# Editing a minibinder against a nucleoplasmin-like domain

The site on this nucleoplasmin-like domain-containing protein, from the banana family (Musaceae), posed a mixed chemical problem. Its β-strands presented aromatic rings beside small polar residues, charged side chains and backbone groups. A binder had to cover the nonpolar patches without stranding the polar groups between them.

Target sequence: MEFWGLEVQPGKTVKVNPGENKYLHLSQASLGEIKDKGNDRVPIFVKFDNRKLVLGTLSAGNCAQIQYDLLFEKEFELSHGSKNTSIYFVGYKTEAQGDYDLYPFDICYQIIC

Starting binder, with three helices: NPSSSSMSLAAAYSVAQEVKAMAARGPFRFDEENADLTLRRFRRAVAENPLRELREGLEIYERYWRAQRQ

A model of the two together, with the target as the first chain:
Amino acid sequence: MEFWGLEVQPGKTVKVNPGENKYLHLSQASLGEIKDKGNDRVPIFVKFDNRKLVLGTLSAGNCAQIQYDLLFEKEFELSHGSKNTSIYFVGYKTEAQGDYDLYPFDICYQIIC
Amino acid sequence: NPSSSSMSLAAAYSVAQEVKAMAARGPFRFDEENADLTLRRFRRAVAENPLRELREGLEIYERYWRAQRQ
């Protein structure tokens, strides 16, 4: 099992690959430091299977962190709507079980704001 | 000009929480691509606000990462 962390800078899209015979558990997303006092909402985006989905919305005043329980077997992309701070993602990679009935996990998540 | 923000208190808590949860499950390794950069930012965030939860998370991060690099 491997700790995995990623900073996504403003305006960037980052491809993430869990790796051969691994899955990636995405555990949390959090705002970087914000210096202005605005109530800017920051959408979190994932692109998977050519679909772009909103995973949730962060804001410095209300919801600076979201917990997830998401499993990825294949490559996905992370991005966000902030123009002035990074978003930090944390989670872990783990080995897929060696079962001949092994299937990709569905994306499961819980957004707590 | 810096292209990224400092690690916020919320982001530092996320790192600390994750490594503590992983350590409770047993020994773990790091995906090496960003482990040094994450450590540098996490260490600075803990130095700026040395709460017990953050200090405990940093100790775990440094211990396991140092062991992996040896």

All structures and binding effects described here were computed, and none was measured. A script chose the edits, all in the binder, and applied each pair to the working design, the best so far.

## 1. N1S and R41E

Binder Asn1 had no lasting target contact, while Arg41, in helix 2, formed a salt bridge with target Glu7. Computed binding went up, and this became the working design.

Ser1 stayed free, and Glu41 only grazed target Tyr88. Elsewhere, the backbone of binder Met7 gained a hydrogen bond to Tyr88, and binder Asp31 settled against target Lys93. These gains may have outweighed the lost salt bridge, but neither edit could be credited alone.

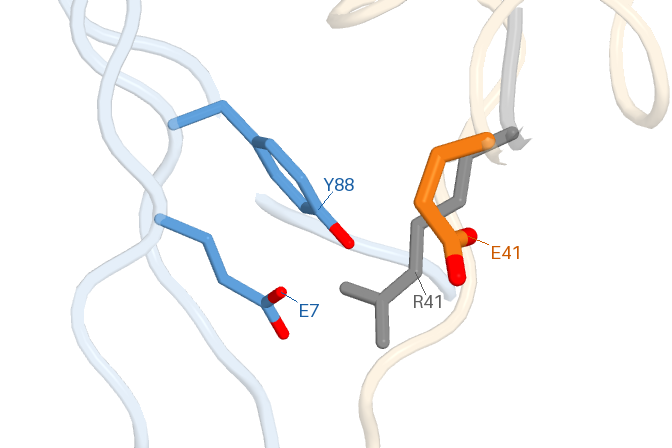
R41E beside target Glu7 and Tyr88, with the old side chain gray, the new one orange and target residues blue. Dashes in these pictures mark polar contacts in a single prediction; the discussion ignores those that don't recur across predictions.

## 2. R29K and F30T

In the loop after helix 1, binder Arg29 made backbone hydrogen bonds with target Met1 and Phe3, and Phe30 lay against Phe3. The variant was predicted to bind far worse and could not be placed reliably. Small, polar threonine probably could not replace the ring's packing.

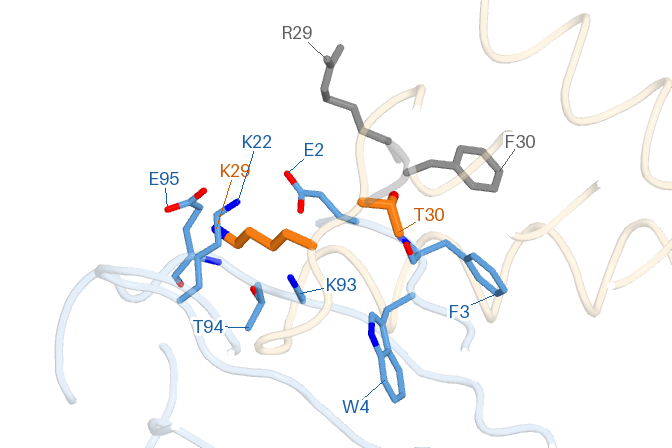
R29K and F30T, overlaid on the earlier pose, near target Glu2, Phe3, Trp4 and Lys93.

## 3. S8Q and E18R

Binder Ser8, in the N-terminal loop, hydrogen-bonded to the backbone of target Leu31 and touched Gly32. Glu18, in helix 1, lay across target Phe3, Val90 and Gly91 and hydrogen-bonded to Ser27. Computed binding fell sharply, leaving no dependable arrangement. Either longer side chain might have crowded its site.

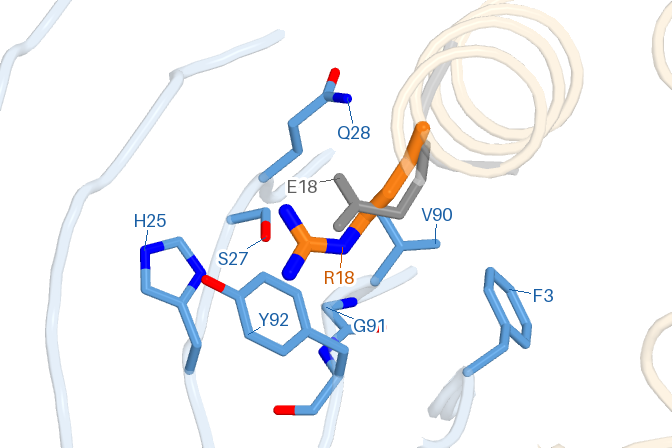
E18R, overlaid on the earlier pose, near target Phe3, Ser27 and Val90.

## 4. Q17M and M22H

In helix 1, binder Gln17 brushed target Gln28 and Gln67, while Met22 nestled among target Met1, Glu2, Phe3 and Tyr92. By the model, the variant was far less likely to bind, and its position was uncertain. Histidine, more rigid and polar, may have fitted poorly in methionine's place.

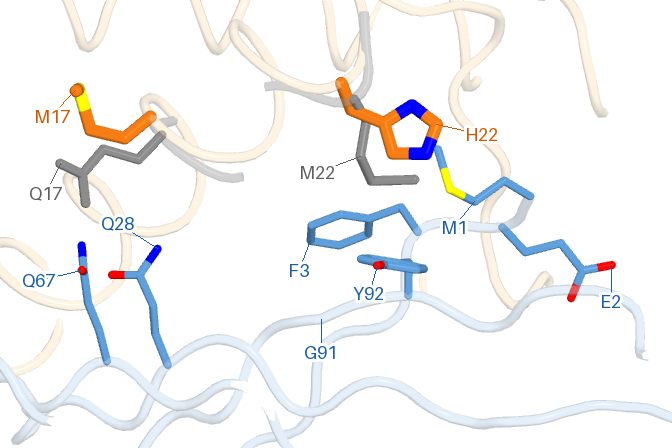
M22H and Q17M, overlaid on the earlier pose, near target Phe3, Tyr92, Gln28 and Gln67.

## 5. S6N and D31Y

Both sites lay in binder loops. Ser6 made backbone and side-chain hydrogen bonds with target Glu33. Asp31 paired its backbone with target Phe3 and formed a salt bridge with Lys93, close to the like-charged Glu2. The edits were expected to hurt greatly.

Asn6 kept a hydrogen bond to Glu33 but lost the backbone pairing, and Tyr31 lost the salt bridge. The binder shifted, and its Met7 no longer bonded to target Tyr88, suggesting that the N-terminal loop had loosened.

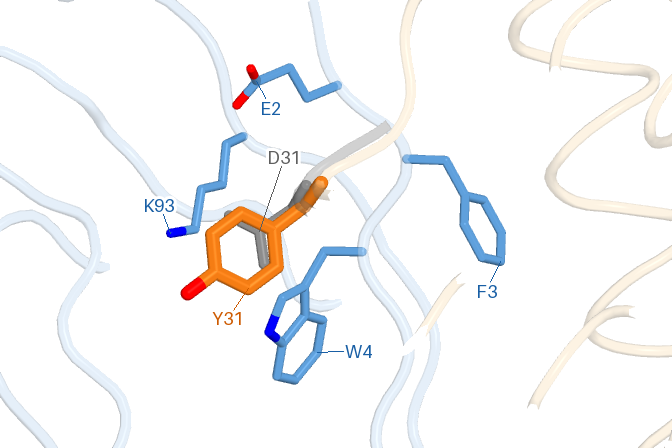
D31Y beside target Glu2, Phe3 and Lys93.

## 6. S5D and E18N

Binder Ser5 skimmed target Glu7, Gln9, Ser86 and Tyr88, and Glu18 reached target Ser27. Computed binding dropped steeply.

Asp5 gained a backbone hydrogen bond to Tyr88. Asn18 kept its packing but bonded to the backbone of target Gly91 instead of Ser27, while binder Ser14 lost its backbone bond to target Gln28. The shorter side chain may have unsettled this polar network.

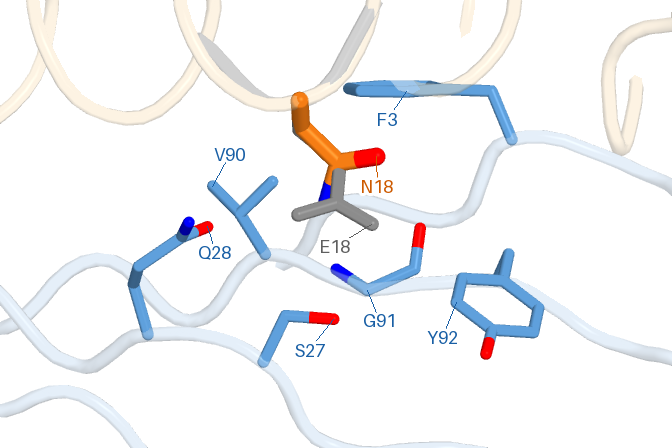
E18N beside target Ser27, Gln28 and Gly91.

## 7. V15A and E41N

Binder Val15, in helix 1, rested on target Phe3, and Glu41 grazed target Tyr88. The pair was predicted to bind much worse. Asn41 lay against Tyr88, but Ala15 lost Phe3 and only brushed target Val90, possibly leaving a nonpolar gap.

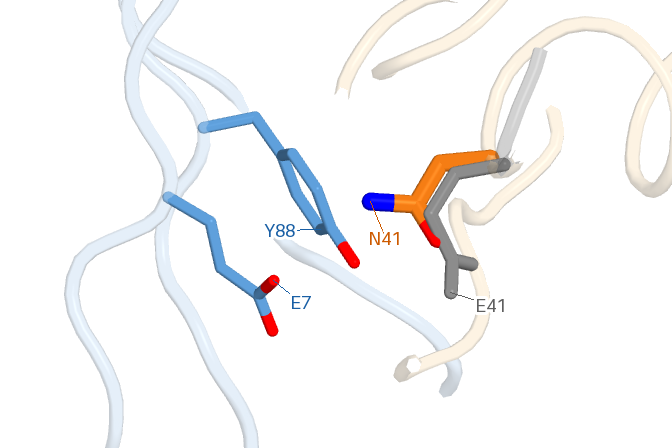
E41N beside target Glu7 and Tyr88.

## 8. F28V and T38A

Binder Phe28, in the loop, leaned on target Phe3, while Thr38, in helix 2, lightly touched Phe3 and Gly5. Computed binding went down.

Val28 scarcely reached target Met1 and Phe3, and Ala38 lost contact. Binder Asp31 also lost its backbone bond to Phe3, and Ser6 a hydrogen bond to target Glu33. The smaller side chains probably supported the interface less well.

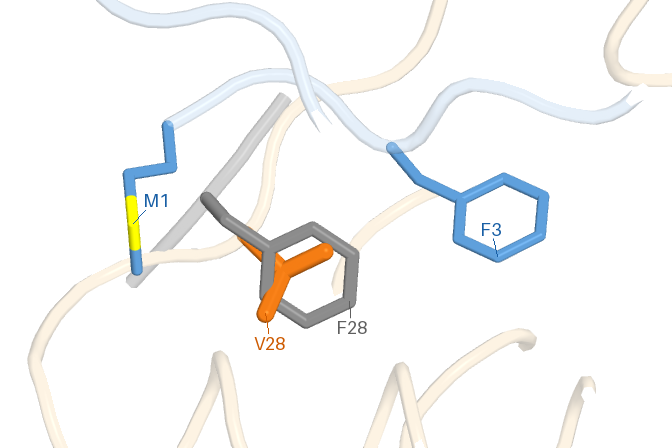
F28V beside target Met1 and Phe3.

## 9. A11G and E18K

Binder Ala11, in helix 1, sat against target Tyr88, and Glu18 bonded to target Ser27. The model made binding far less likely and gave no trustworthy placement. Glycine tends to weaken helices, and lysine cannot accept hydrogen bonds as glutamate does, so either could have contributed.

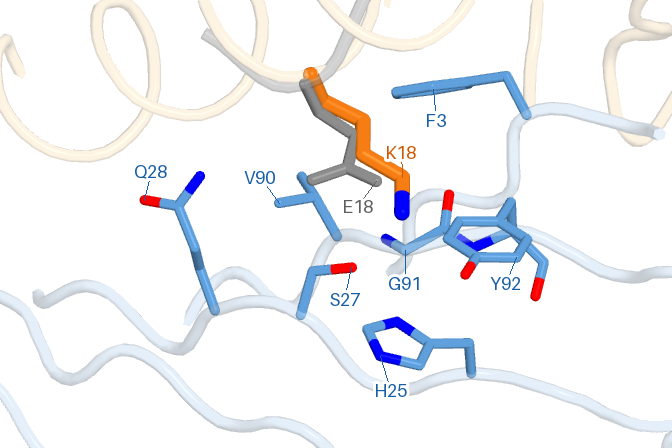
E18K, overlaid on the earlier pose, near target Phe3, Ser27 and Gln28.

## 10. S5Y and A11R

Binder Ser5 lay lightly near target Gln9 and Ser86, and Ala11 met target Tyr88. These edits were expected to hurt badly.

Tyr5 found no lasting partner. Arg11 still touched Tyr88, but binder Met7 lost its hold on that residue, and Ser6 lost its backbone pairing with target Glu33. Despite small gains elsewhere, the added bulk seemed to displace the N-terminal loop.

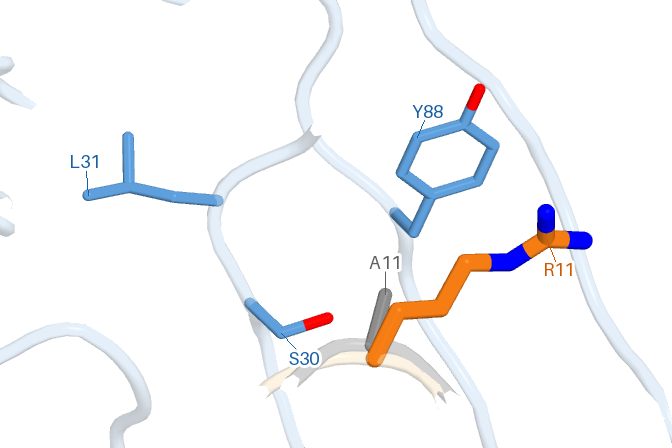
A11R beside target Ser30, Leu31 and Tyr88.

## 11. E18F and R29D

Binder Glu18 combined packing with a bond to target Ser27, and Arg29 paired its backbone with target Met1 and Phe3. Computed binding went far down.

Asp29 preserved that pairing. Phe18 touched more surface, including target Tyr92, but could not hydrogen-bond to Ser27, and binder Ser14 lost its backbone bond and packing with target Gln28. Extra nonpolar contact apparently could not replace the polar fit.

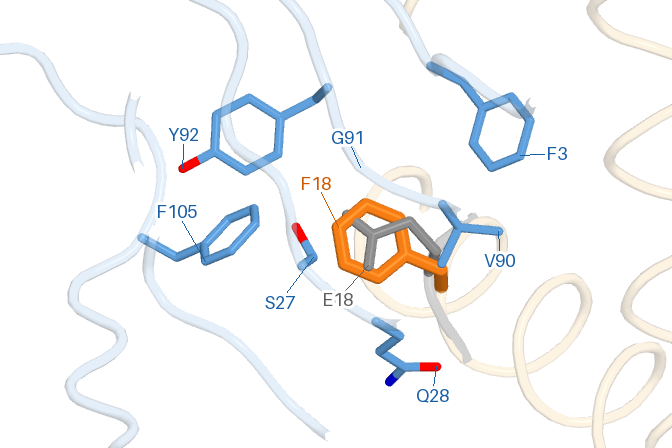
E18F beside target Phe3, Ser27, Gln28 and Tyr92.

## 12. F30L and D31Y

Binder Phe30 and Asp31 both engaged target Phe3, and Asp31 also held target Lys93. Predicted binding was far worse, with no credible docking. Removing one ring and inserting another next door may have distorted the loop.

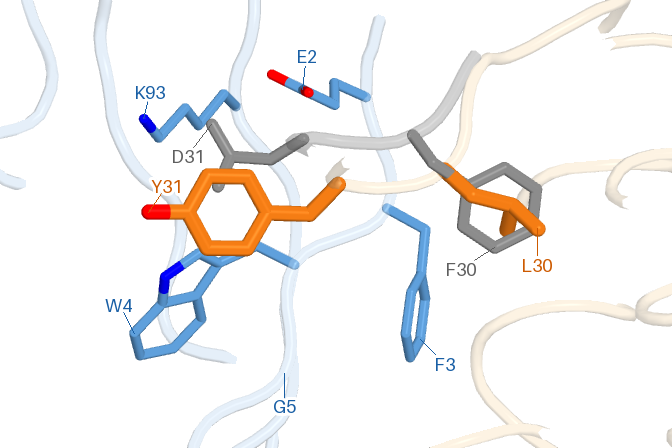
D31Y and F30L beside target Phe3, Trp4 and Lys93.

## 13. A11I and M22I

Binder Ala11 touched target Tyr88, and Met22 spanned target Met1, Glu2, Phe3 and Tyr92. The variant was predicted to bind worse.

Ile22 lost Glu2. Ile11 added contacts with target Ser30, Leu31 and Gly32, but binder Ser6 and Met7 lost their hydrogen bonds to target Glu33 and Tyr88. Bulk at position 11 again seemed to disturb the loop.

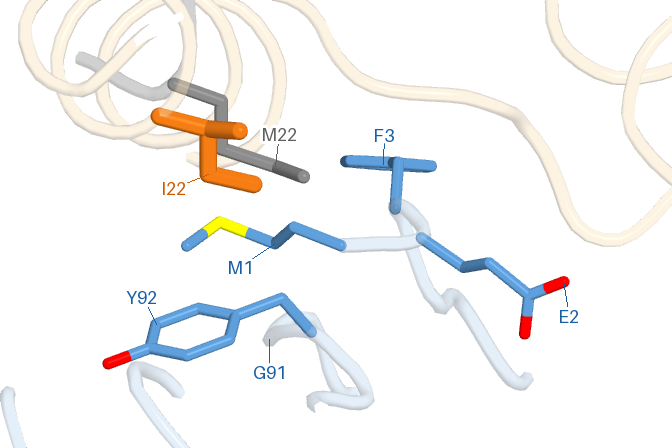
M22I beside target Met1, Glu2, Phe3 and Tyr92.

## 14. A11K and R29K

Binder Ala11 rested on target Tyr88, while Arg29 bonded through its backbone to target Met1 and Phe3. By the model, binding became much less likely.

Both lysines kept those contacts, yet binder Met7 left Tyr88 and Ser6 lost its backbone pairing with target Glu33. The resemblance to round 10 pointed to crowding at position 11.

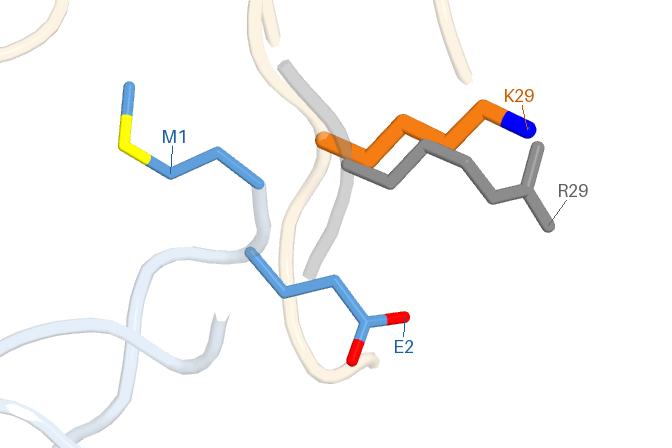
R29K beside target Met1 and Glu2.

## 15. D31N and Y61F

Binder Asp31 held target Phe3 and Lys93, and Tyr61, in helix 3, touched Phe3. Computed binding was essentially unchanged, and the working design stayed.

Asn31 only brushed target Glu2 and Phe3, and Phe61 lost contact. The salt bridge thus looked dispensable, perhaps offset by relief of the repulsion from Glu2 or a new bond from binder Glu18 to target Gln28.

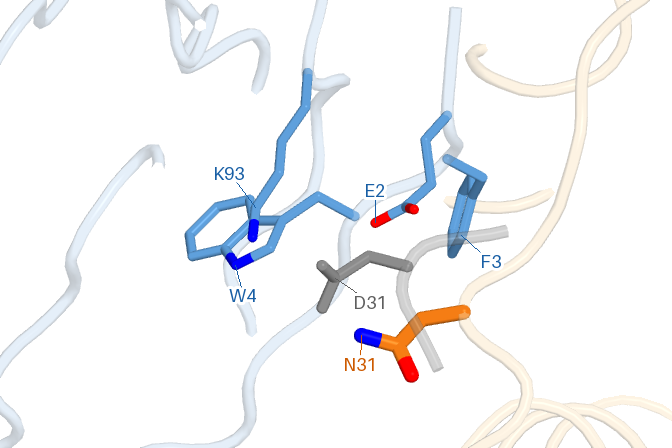
D31N beside target Glu2, Phe3 and Lys93.

## 16. A11S and Y61L

Binder Ala11 contacted target Tyr88, and Tyr61 contacted target Phe3. The variant was predicted to bind about as well and was not carried forward.

Leu61 lost Phe3. Ser11 kept Tyr88 and added hydrogen bonds to target Ser30 and the Leu31 backbone. Serine was apparently small enough to leave the N-terminal loop in place.

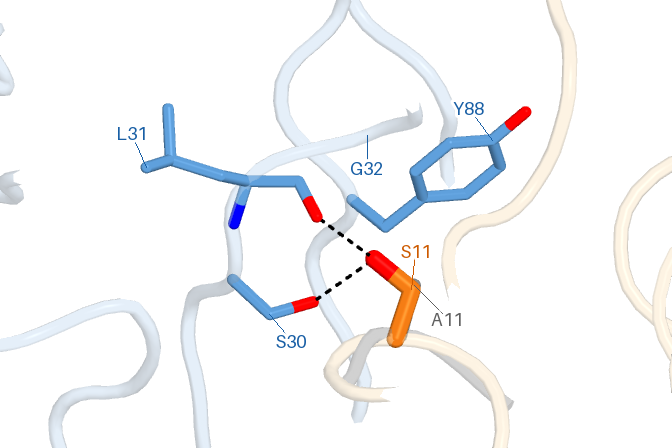
A11S beside target Ser30, Leu31 and Tyr88.

## 17. E18F and R25Q

Binder Glu18 bonded to target Ser27, and Arg25, in helix 1, lay against target Met1 and Tyr92. Computed binding fell heavily.

Gln25 moved to target Phe105. Phe18 repeated the pattern of round 11, losing the Ser27 bond while binder Ser14 loosened from target Gln28, which implicated the shared edit.

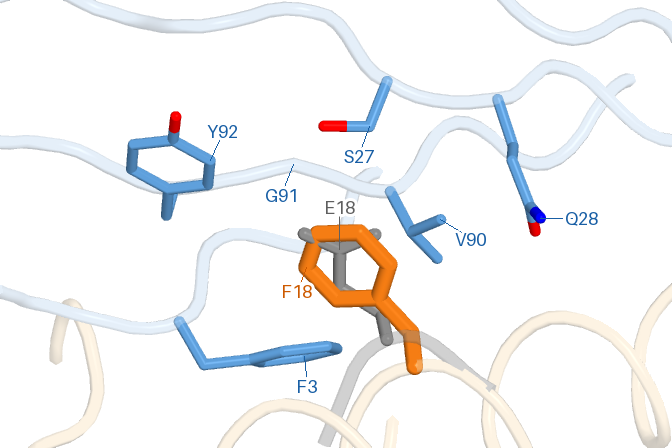
E18F beside target Ser27, Gln28 and Val90.

## 18. Q17M and F28D

Binder Gln17 skirted target Gln28 and Gln67, and Phe28 covered part of target Phe3. The edits were expected to hurt severely, and the binder could not be placed with confidence. A charge probably suited Phe3 poorly, though Q17M had also accompanied a steep fall in round 4.

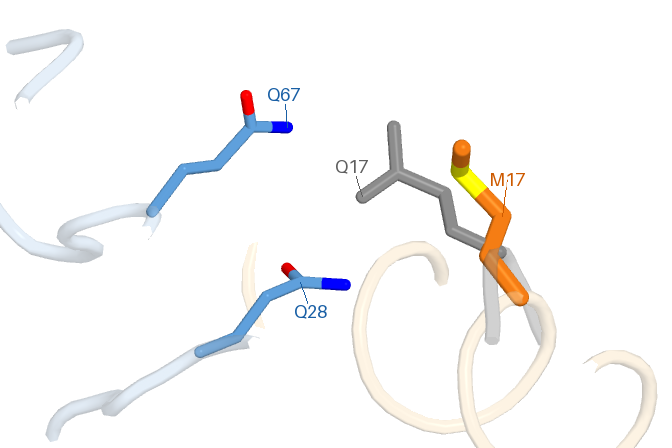
Q17M, overlaid on the earlier pose, near target Gln28 and Gln67.

## 19. T38M and W65L

Binder Thr38 just reached target Phe3 and Gly5, while Trp65, in helix 3, had no lasting target contact. Computed binding went up, and this became the working design.

Leu65 stayed off the target, but Met38 stretched across target Gly5, Leu6 and Tyr88. Binder Ser8 gained contact with target Glu33, and Glu18 a hydrogen bond to target Gln28. Methionine plausibly filled space that threonine had left open, although neither edit was tested alone.

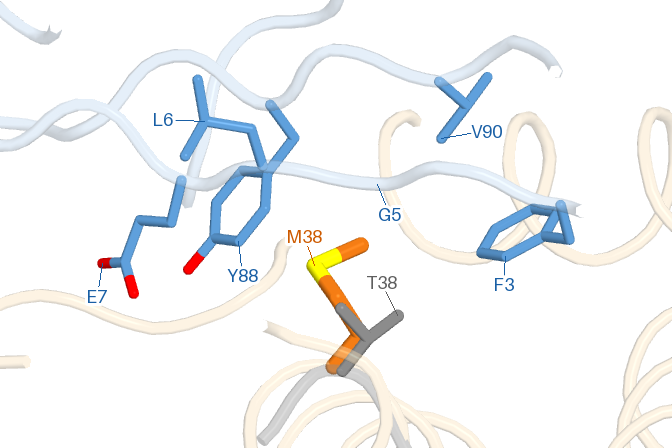
T38M beside target Gly5, Leu6 and Tyr88.

## What the target wants from a binder

The best design carried N1S, R41E, T38M and W65L and was predicted to bind far better than the start.

Final binder: SPSSSSMSLAAAYSVAQEVKAMAARGPFRFDEENADLMLREFRRAVAENPLRELREGLEIYERYLRAQRQ

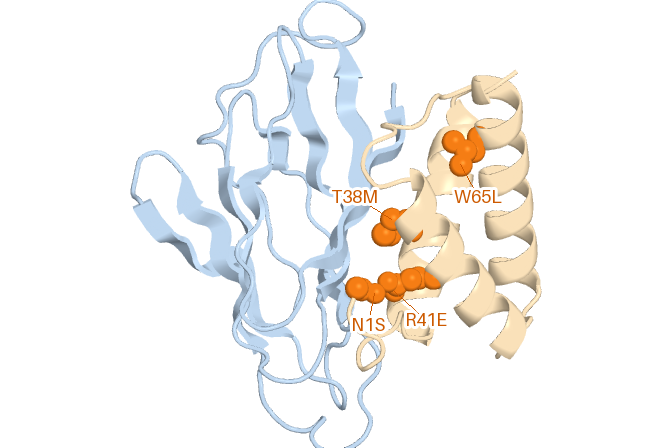
The final complex, with the target pale blue, the binder pale orange and changed side chains as orange spheres.

With edits always paired, preferences at single positions remained inferences. The predictions favored nonpolar cover for target Phe3 from binder Val15, Met22, Phe28 and Phe30, alongside backbone pairing at positions 29 and 31. They favored glutamate at 18, whose carbon chain could lie against Phe3 and Val90 while its tip bonded to target Ser27 and Gln28.

Near target Tyr88, they favored alanine or serine at 11, leaving room for binder Ser6, Met7 and Ser8, and a long nonpolar side chain at 38. Glu41 hydrogen-bonded to Tyr88 in the final design despite the nearby like charge of target Glu7. Position 31 tolerated asparagine, and 61 tolerated phenylalanine or leucine.

The predictions argued against bulk at 11, tyrosine at 31, every tested replacement of Glu18, and smaller or more polar side chains in the nonpolar cluster around Phe3.